Designing a minibinder against thiamine-monophosphate kinase

The target is thiamine-monophosphate kinase from Acetobacteraceae.

Target sequence: MGSVSPGQAIRRTGASAGDGLWVSGTIGDGALGLRVLQGKLTDPTGHLAQRYRLPQPRVGLPLYGLASAALDVSDGLVQDAGHLARGSGLHVRLEADLVPLSDAARAQGRGWLETCLTGGDDYEILLAVPPEHEQKLMTRPLLETPYGDVPVTRIGRFEAGPVGVSVVDRNGASLNFKANGWSHL

Starting binder sequence: MSEEELEEKVFLKYFRIFKKSPKSDGDNDINKYIFFRFLKRFAKRYLEDKIFKKFRKKVLKLLKR

Backbone model:
Amino acid sequence: MGSVSPGQAIRRTGASAGDGLWVSGTIGDGALGLRVLQGKLTDPTGHLAQRYRLPQPRVGLPLYGLASAALDVSDGLVQDAGHLARGSGLHVRLEADLVPLSDAARAQGRGWLETCLTGGDDYEILLAVPPEHEQKLMTRPLLETPYGDVPVTRIGRFEAGPVGVSVVDRNGASLNFKANGWSHL
Amino acid sequence: MSEEELEEKVFLKYFRIFKKSPKSDGDNDINKYIFFRFLKRFAKRYLEDKIFKKFRKKVLKLLKR
Repeated sequence: MGSVSPGQAIRRTGASAGDGLWVSGTIGDGALGLRVLQGKLTDPTGHLAQRYRLPQPRVGLPLYGLASAALDVSDGLVQDAGHLARGSGLHVRLEADLVPLSDAARAQGRGWLETCLTGGDDYEILLAVPPEHEQKLMTRPLLETPYGDVPVTRIGRFEAGPVGVSVVDRNGASLNFKANGWSHL
Repeated sequence: MSEEELEEKVFLKYFRIFKKSPKSDGDNDINKYIFFRFLKRFAKRYLEDKIFKKFRKKVLKLLKR
């Protein structure tokens, strides 16, 4: 039973140039967790394997009045950021070094960064957040939900320009990943 | 509690949250997209993982309701 106004929806297509690109939780745990289960990585705390087996879909996030557009991250952060940008006719610049990784994912080393950013099974949510709404997130970068507070992190910005996604490092240099962000079996 | 039972409890937790979430008209309900993608990936994982195969039938039963 819903407790808020009926008919409120966040579209994939409502972003504007200048909006921040924000993501919930952490990115990469699902993809790395699969590698742990395949015997290709060690996972001393079990965190990565658990994130793969027991995903936490971000149902019920309080997005009305905050986000101009949103979509779930399931097939890969870079690919899904691209979908969000293309749905609004925009470019999005994604700053790879801002992407939130868990301690367990960071411990695998920078050589796993491409897998984290392009692999699937994250089940986090990407948001376009207008600048006028970013102040409250900068002050308190959490979304309150019935299942606890969910952290959110700004990882880039929507821009006018060539439609699509670019991924840059901390120096602004373009990163070119071989994977297209879709995990297909 | 077995891993299968724990995983079922986690699924039912988010299903109940989904059912209680605000609904919108038409195809623009982000909660519907999130939950259905979660469900689709969850079922896919069950096909690939022996541990989750038994849970698959219960998931399909819940979807038909």

Every structure and every outcome described here is computed; nothing has been measured at the bench.

1. The first variant carries two mutations in the binder's helix 1, Glu7 to Tyr and Val10 to Gln. A quick pass on the pair: it seems to help binding, as a prediction, and both are carried forward. The starting design gives no trustworthy pose, so there are no earlier contacts to compare. In the new model, Tyr7 lies against the target's Leu54, while Gln10 touches Leu54 and its side chain hydrogen-bonds to the backbone of Pro55. A plausible reading is that an aromatic ring suits this greasy spot better than a charged Glu, but the two changes arrive together and cannot be ranked.

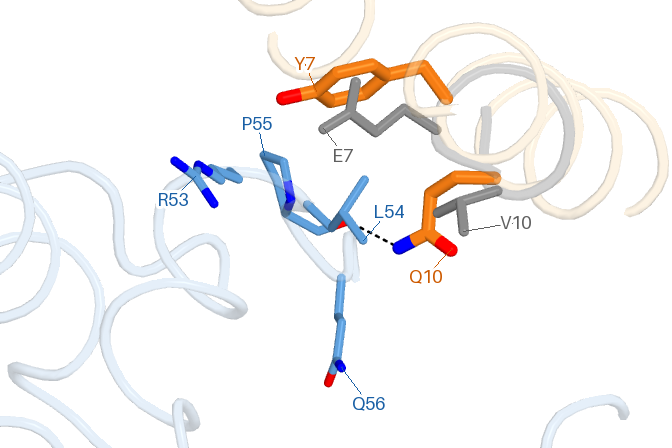
Val10 to Gln and Glu7 to Tyr in close-up, old side chains gray and new ones orange, with target residues Arg53, Leu54, Pro55 and Gln56 in blue. These views use one predicted model apiece and draw its polar contacts as dashes; a bond that most other predictions lack is treated as absent in the text.

2. The next variant combines Lys13 to Met in helix 1 with Asn31 to Trp in helix 2. On this target the pair is a probable impairment, so the working design stays as it was. There, Lys13 rests on the target's Tyr147, and Asn31 sits against Val59 with its side chain hydrogen-bonded to the backbone of Gly60. With both replaced, the model no longer settles on a reliable pose. Trp is much larger than Asn and may not fit beside Gly60, though Met13 could share the blame.

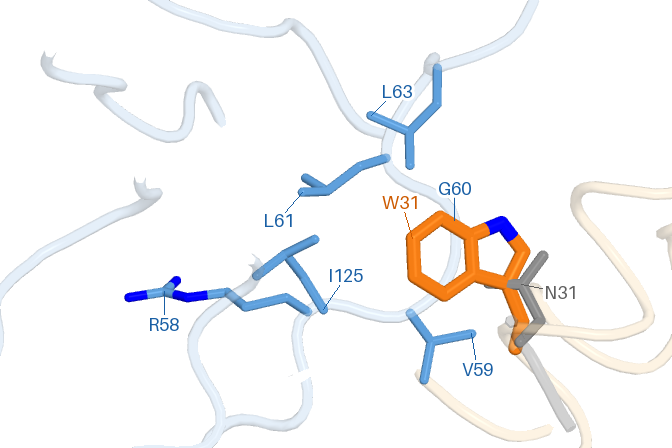
Asn31 to Trp in close-up, with target residues Arg58, Val59, Gly60, Leu61, Leu63 and Ile125.

3. A single mutation follows, Gly26 to Pro, in the loop between helices 1 and 2. Under it, the interface with the target is predicted to become stronger, and Pro26 joins the working design. Gly26 has no lasting contact with the target, whereas Pro26 lies against Tyr64. Its neighbor Asp27 now touches Pro62 and Leu63 and hydrogen-bonds to the backbone of Leu63, while Ser24 lets go of Ala9 and Ile34 of Pro57 and Arg58. Pro is stiffer than Gly, so the likely gain is a loop held in a useful shape.

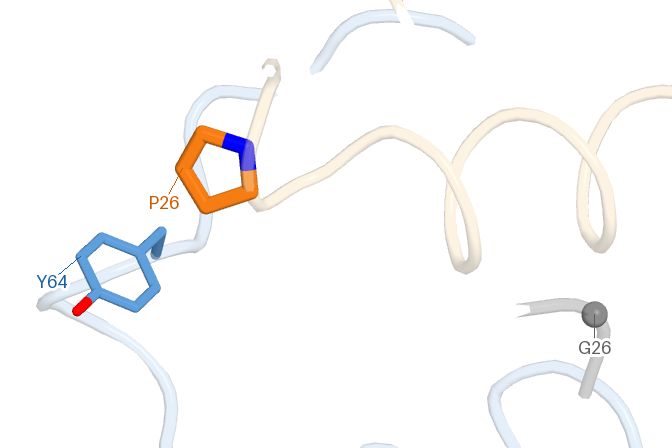
Gly26 to Pro in close-up, the old binder laid onto the new pose, with target residue Tyr64.

4. This variant pairs Leu6 to Phe in helix 1 with Phe38 to Tyr in helix 2. A quick pass suggests the two together hurt binding, by prediction, and neither is kept. Nothing is lost at the mutated positions themselves: Phe6 keeps Leu54 and adds Gln50, and Tyr38 keeps Pro55 and Pro57 and adds Leu54. The losses lie nearby, where Gln10 gives up its hydrogen bond to the backbone of Pro55, Tyr14 leaves Gln56 and Phe35 leaves Val59. Perhaps the added bulk disturbs these neighbors, but the contacts cannot say which mutation is responsible.

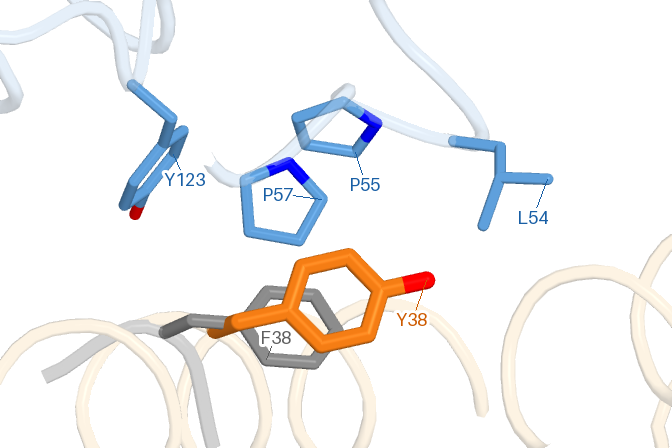
Phe38 to Tyr in close-up, with target residues Leu54, Pro55, Pro57 and Tyr123.

5. Gln10 to Arg, in helix 1, is tested alone. It is a probable impairment on this target, and Gln10 remains in the working design. The Gln side chain hydrogen-bonds to the backbone of Pro55; the Arg side chain bonds instead to the backbone of Leu54 and leans on Gln56. Elsewhere Asn31 gains Gly60, but Ile34 loses Val59. Because this is a lone mutation, the predicted loss belongs to it. The longer, charged chain probably suits the spot less well than the compact, neutral one, even though it finds a hydrogen bond of its own.

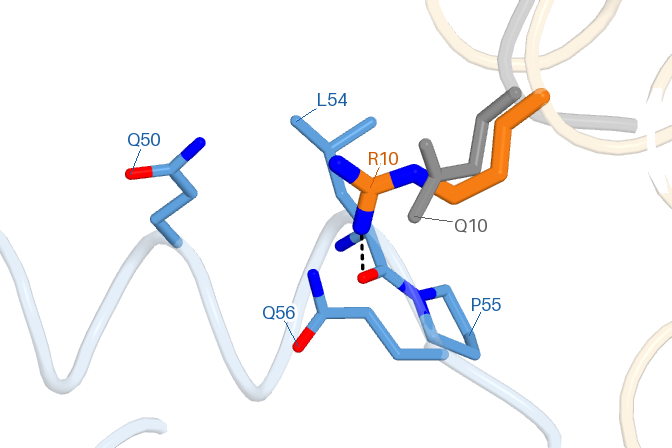
Gln10 to Arg in close-up, with target residues Gln50, Leu54, Pro55 and Gln56.

6. Two helix 1 tyrosines change together here, Tyr7 to His and Tyr14 to Ser. With both in place, the interface is predicted to become weaker, and the working design keeps its tyrosines. Tyr7 covers Arg53 and Leu54; His7 stays on Leu54, swaps Arg53 for Gln50 and Gln56, and hydrogen-bonds to Gln56 through both side chain and backbone. Tyr14 spans Gln56, Pro57 and Tyr147, while Ser14 reaches only Pro57. The whole pose shifts, and Ile17 loses Val59. Ser is probably too small to fill Tyr14's place, although the part played by His7 stays open.

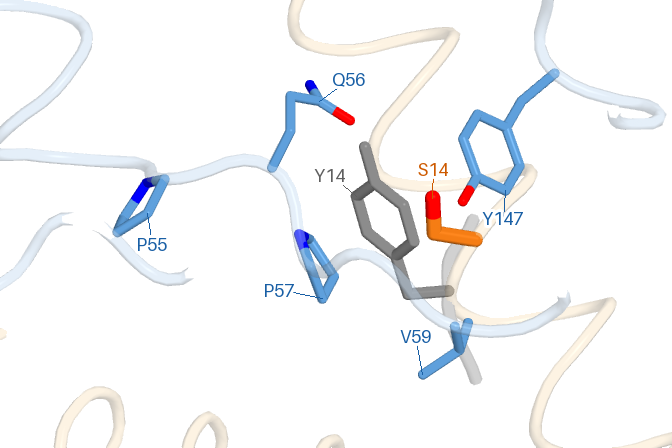
Tyr14 to Ser in close-up, with target residues Pro55, Gln56, Pro57, Val59 and Tyr147.

7. Leu6 to Val in helix 1 is joined by Asp27 to Val in the loop after it. A quick pass says the pair seems to hurt predicted binding, and it is set aside. Leu6 sits firmly on Leu54, which the shorter Val6 only grazes. Asp27 touches Pro62, Leu63 and Tyr64 and hydrogen-bonds to the backbones of Leu63 and Tyr64; Val27 still touches Leu63 and Tyr64 but can form no side-chain hydrogen bond. The likely cost is reach at one position and polarity at the other, in unknown shares.

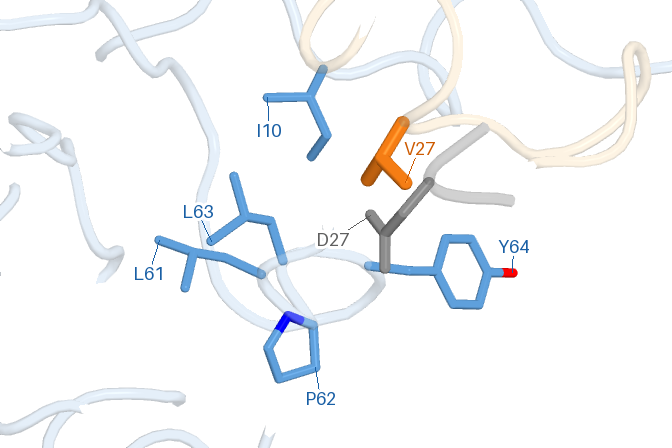
Asp27 to Val in close-up, with target residues Ile10, Leu61, Pro62, Leu63 and Tyr64.

8. This variant replaces Arg37 in helix 2 with Tyr and Tyr46, in the loop after that helix, with Phe. The pair is a probable impairment, and a large one, so the working design is unchanged. Arg37 forms a salt bridge with the target's Asp72 and hydrogen-bonds to Ser74, while the Tyr46 side chain hydrogen-bonds to the backbone of Arg53. With both replaced, no dependable pose remains. Tyr cannot supply the positive charge that Asp72 meets in Arg37, which is a likely part of the damage; Phe46, lacking a hydroxyl, may add to it.

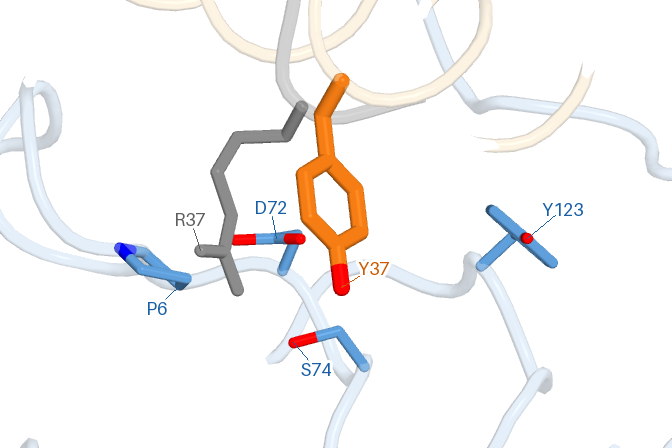
Arg37 to Tyr in close-up, with target residues Pro6, Asp72, Ser74 and Tyr123.

9. Lys64 to Ser, near the end of helix 3, is another lone mutation. Under it, the interface is predicted to become neither stronger nor weaker, and Lys64 stays. Neither side chain has a lasting contact with the target. Trading a long charged residue for a small polar one probably matters little in a place the target does not reach.

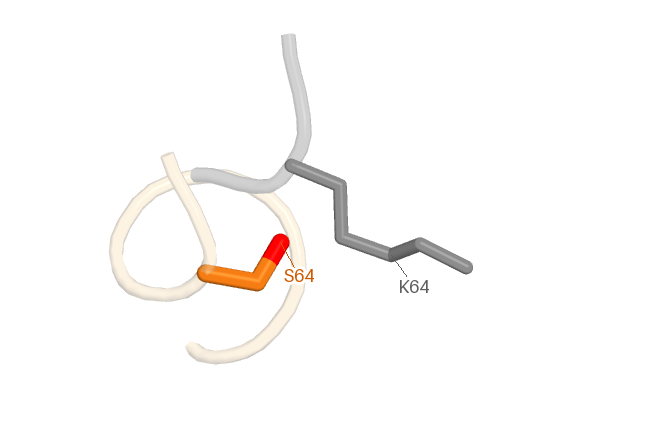
Lys64 to Ser in close-up, the old binder laid onto the new pose, with no target residue close enough to be drawn.

10. Lys13 to Leu in helix 1 comes with Pro26 to Asp in the loop. A quick pass finds that the combination seems to hurt binding, again by prediction, and it is not adopted. Leu13 loses the contact Lys13 had with Tyr147. Asp26 leaves Tyr64 and turns to the target's Ala9 and Arg11, forming a salt bridge with Arg11. Meanwhile Asp27 loses Pro62, Leu63 and its hydrogen bond to the backbone of Leu63. The new salt bridge apparently does not repay what the loop gives up, though Leu13 may also contribute.

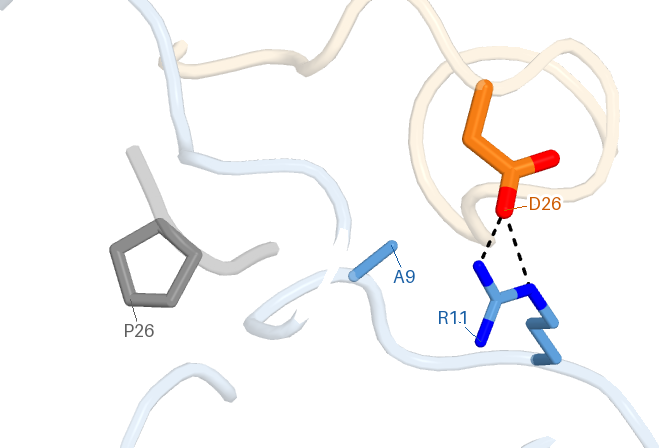
Pro26 to Asp in close-up, the old binder laid onto the new pose, with target residues Ala9 and Arg11.

11. Four mutations arrive at once: Ser2 to Thr at the start of the chain, Asp27 to Phe in the loop, and Tyr33 to Lys and Phe35 to Leu in helix 2. The set is a probable improvement on this target, and all four are carried forward. Phe27 gives up Asp27's hydrogen bonds to the backbones of Leu63 and Tyr64 but keeps both residues as neighbors and adds Ala67, Ala69 and Ala70. Residue 33 only grazes Asp72 before and after, Leu35 stays on Val59, and residue 2 touches nothing. The pose shifts, with Ile30 gaining Ala70 and Leu71 while Gln10, Lys13 and Tyr14 each lose a contact. The broad, greasy Phe27 is the clearest local gain, but no mutation is isolated.

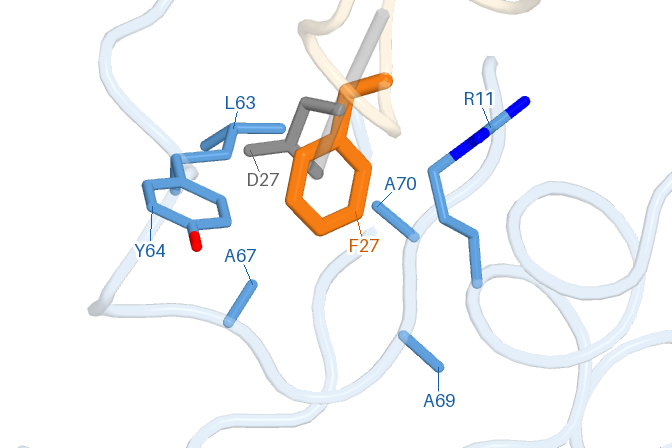
Asp27 to Phe in close-up, the old binder laid onto the new pose, with target residues Arg11, Leu63, Tyr64, Ala67, Ala69 and Ala70.

12. Leu47 to Pro, in the loop before helix 3, is paired with Ile51 to Val within that helix. With these changes the interface is predicted to become stronger, and both enter the working design. None of the four side chains, old or new, has a lasting contact with the target. The differences appear in helix 2, where Ile34 gains Val59 and Arg41 gains Pro55. An indirect effect through the binder's own fold is possible, but the contacts do not explain the result.

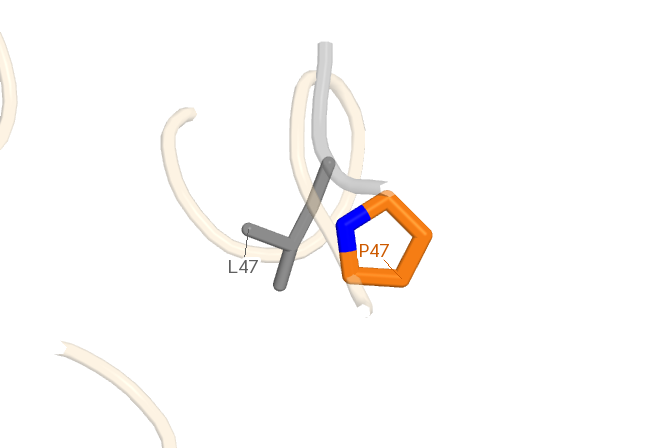
Leu47 to Pro in close-up, with no target residue close enough to be drawn.

13. This variant combines Leu6 to Gln in helix 1, Ser21 to Ile in the loop and Ile30 to Leu in helix 2. A quick pass says the trio seems to help binding, by prediction, and it is carried forward. Gln6 stays against Leu54, and Ile21 just grazes Gly60. Leu30 keeps Ala70 and Leu71 and adds Asp72. Around them, Ile34 exchanges Tyr123 for Ile125, Arg45 gains Arg53 and Asn31 loses Val59. Leu30 probably fits the greasy strand a little more fully, but the gain belongs to the three together.

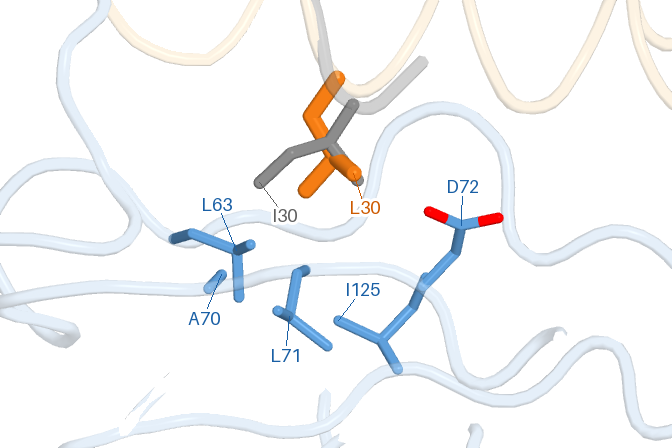
Ile30 to Leu in close-up, with target residues Leu63, Ala70, Leu71, Asp72 and Ile125.

14. Lys44 to Arg and Arg45 to Lys exchange one basic residue for another, side by side in helix 2. The pair is a probable wash, and the working design stays as it was. Residue 44 touches nothing in either form. Arg45 lies against the target's Arg53 despite their like charges; Lys45 hydrogen-bonds through its side chain to the backbone of Arg53. Gln10 also regains its bond to the backbone of Pro55, yet the prediction does not move. With positive charge kept at both positions, little has probably changed in substance.

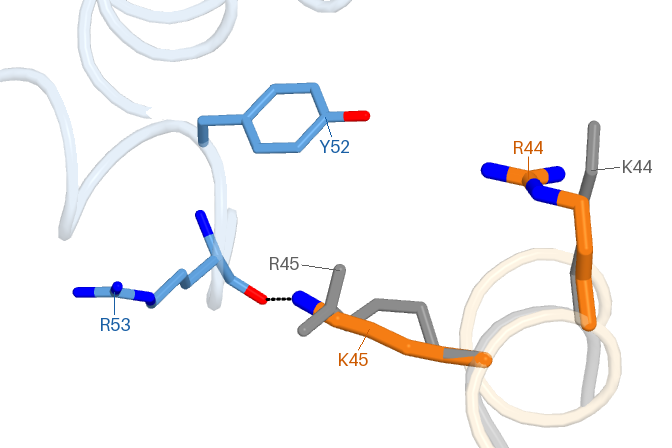
Arg45 to Lys and Lys44 to Arg in close-up, with target residues Tyr52 and Arg53.

15. Four positions change here: Tyr14 to Phe in helix 1, and Leu30 to Phe, Lys33 to Tyr and Arg45 to Glu in helix 2. Under this set, the interface is predicted to become far weaker, and none is kept. Phe14 holds the same neighbors as Tyr14, namely Pro57, Val59 and Tyr147. Phe30 trades Asp72 for Leu63 and Ile125. Lys33, which has come to form a salt bridge with Asp72, gives way to a Tyr that merely grazes it, and Glu45 has no lasting contact. Losing the positive charge opposite Asp72 is a likely part of the drop, but four mutations share it.

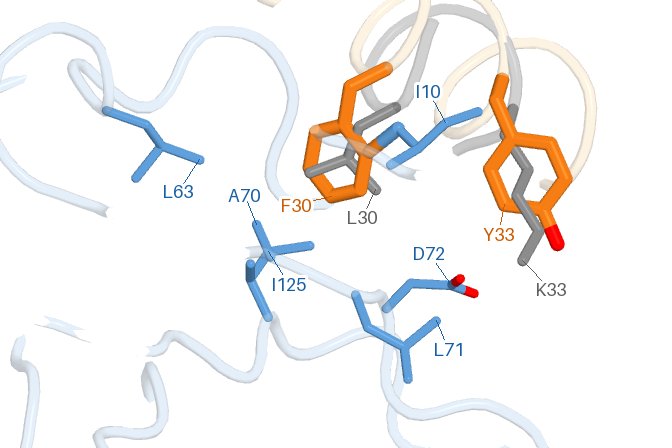
Leu30 to Phe and Lys33 to Tyr in close-up, with target residues Ile10, Leu63, Ala70, Leu71, Asp72 and Ile125.

16. Tyr14 to Asn in helix 1, Pro26 to Gln in the loop and Asp29 to Tyr at the start of helix 2 are tried together. A quick pass suggests they hurt binding, as predicted, and the working design is retained. Asn14 hydrogen-bonds to Gln56 and keeps Pro57 and Val59 but loses Tyr147. Gln26 still touches Tyr64, and Tyr29 only grazes Arg12. Gln10 gains hydrogen bonds to Gln56 and the backbone of Pro55, while Arg45 leaves Arg53. The smaller, non-aromatic Asn probably covers less of the target than Tyr14, and extra hydrogen bonds do not offset the loss.

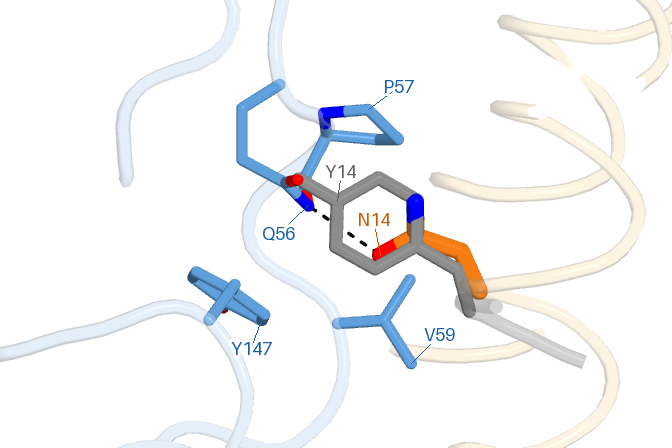
Tyr14 to Asn in close-up, with target residues Gln56, Pro57, Val59 and Tyr147.

17. Phe42 to Thr and Arg45 to Lys fall close together in helix 2. The pair is a probable impairment on this target, and it is not carried forward. Residue 42 has no lasting contact in either form, and Lys45 only grazes Arg53, where Arg45 lies firmly. Ile17 loses Pro146 and Leu35 loses Val59, despite new contacts from Phe38 and Arg41 to Tyr123. Since Arg45 to Lys was neutral alongside Lys44 to Arg, suspicion leans toward the loss of the large, greasy Phe42, but the contacts do not prove it.

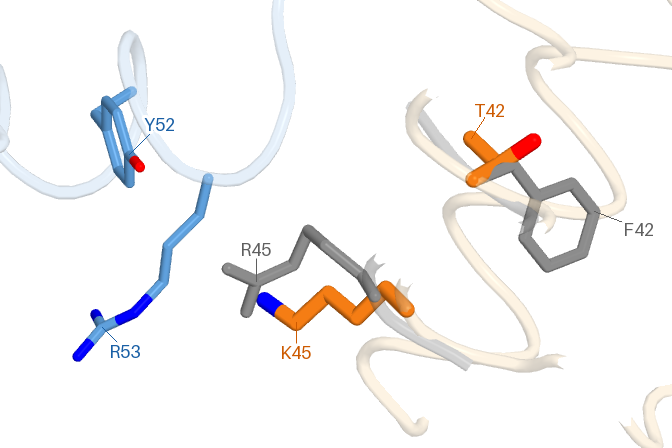
Arg45 to Lys and Phe42 to Thr in close-up, with target residues Tyr52 and Arg53.

The best design overall is therefore the working design as it stood after variant 13. It is predicted to be far better than the start, and its modelled pose is now confident.

Final binder sequence: MTEEEQYEKQFLKYFRIFKKIPKSDPFNDLNKKILFRFLKRFAKRYPEDKVFKKFRKKVLKLLKR

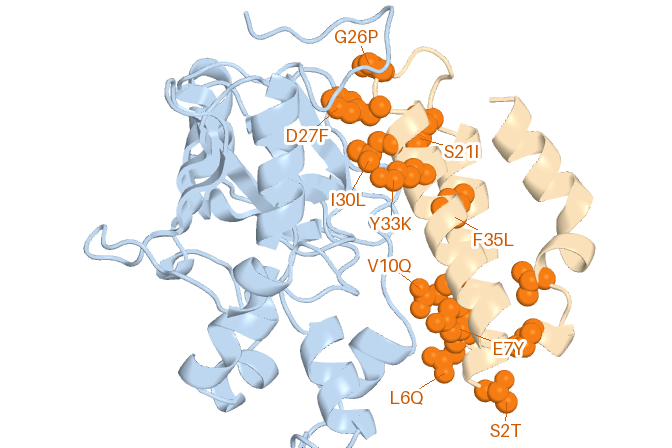
The whole final complex, target pale blue and binder pale orange, with the side chains that differ from the start shown as orange spheres.

What this target wants, as far as the predictions go, is a binder that lays two helices and their connecting loop over a mostly greasy surface with an acidic patch. In helix 1, they favor Tyr at 7 and 14, against Arg53 and Leu54 and against Pro57, Val59 and Tyr147. Every variant that replaced Tyr14 fared worse, even with Phe, though always in company. Gln10 is better supported, since Arg failed there alone. Position 6 tolerates Gln beside Leu54, while Phe and Val came only in losing pairs.

In the loop, Pro26 is favored over Gly by a clean comparison, and a broad greasy residue such as Phe27 appears to suit Leu63, Tyr64 and the nearby alanines. In helix 2, the predictions favor Leu30 on Ala70 and Leu71, Asn31 beside Gly60, and greasy residues at 34, 35 and 38 around Pro55, Pro57 and Val59. Basic residues at 33 and 37 answer Asp72, and Arg41 pairs with Asp121; variants that removed the charge at 33 or 37 fell furthest, always with other changes. At 45, a basic residue looks safer than Glu.

The things to avoid are uncharged side chains facing Asp72, small ones in place of Tyr14, and a new hydrogen bond or salt bridge bought by giving up good packing. Positions that never touch the target deserve care too: Lys64 to Ser is neutral, but the changes at 47 and 51 helped as a pair for reasons the contacts do not show.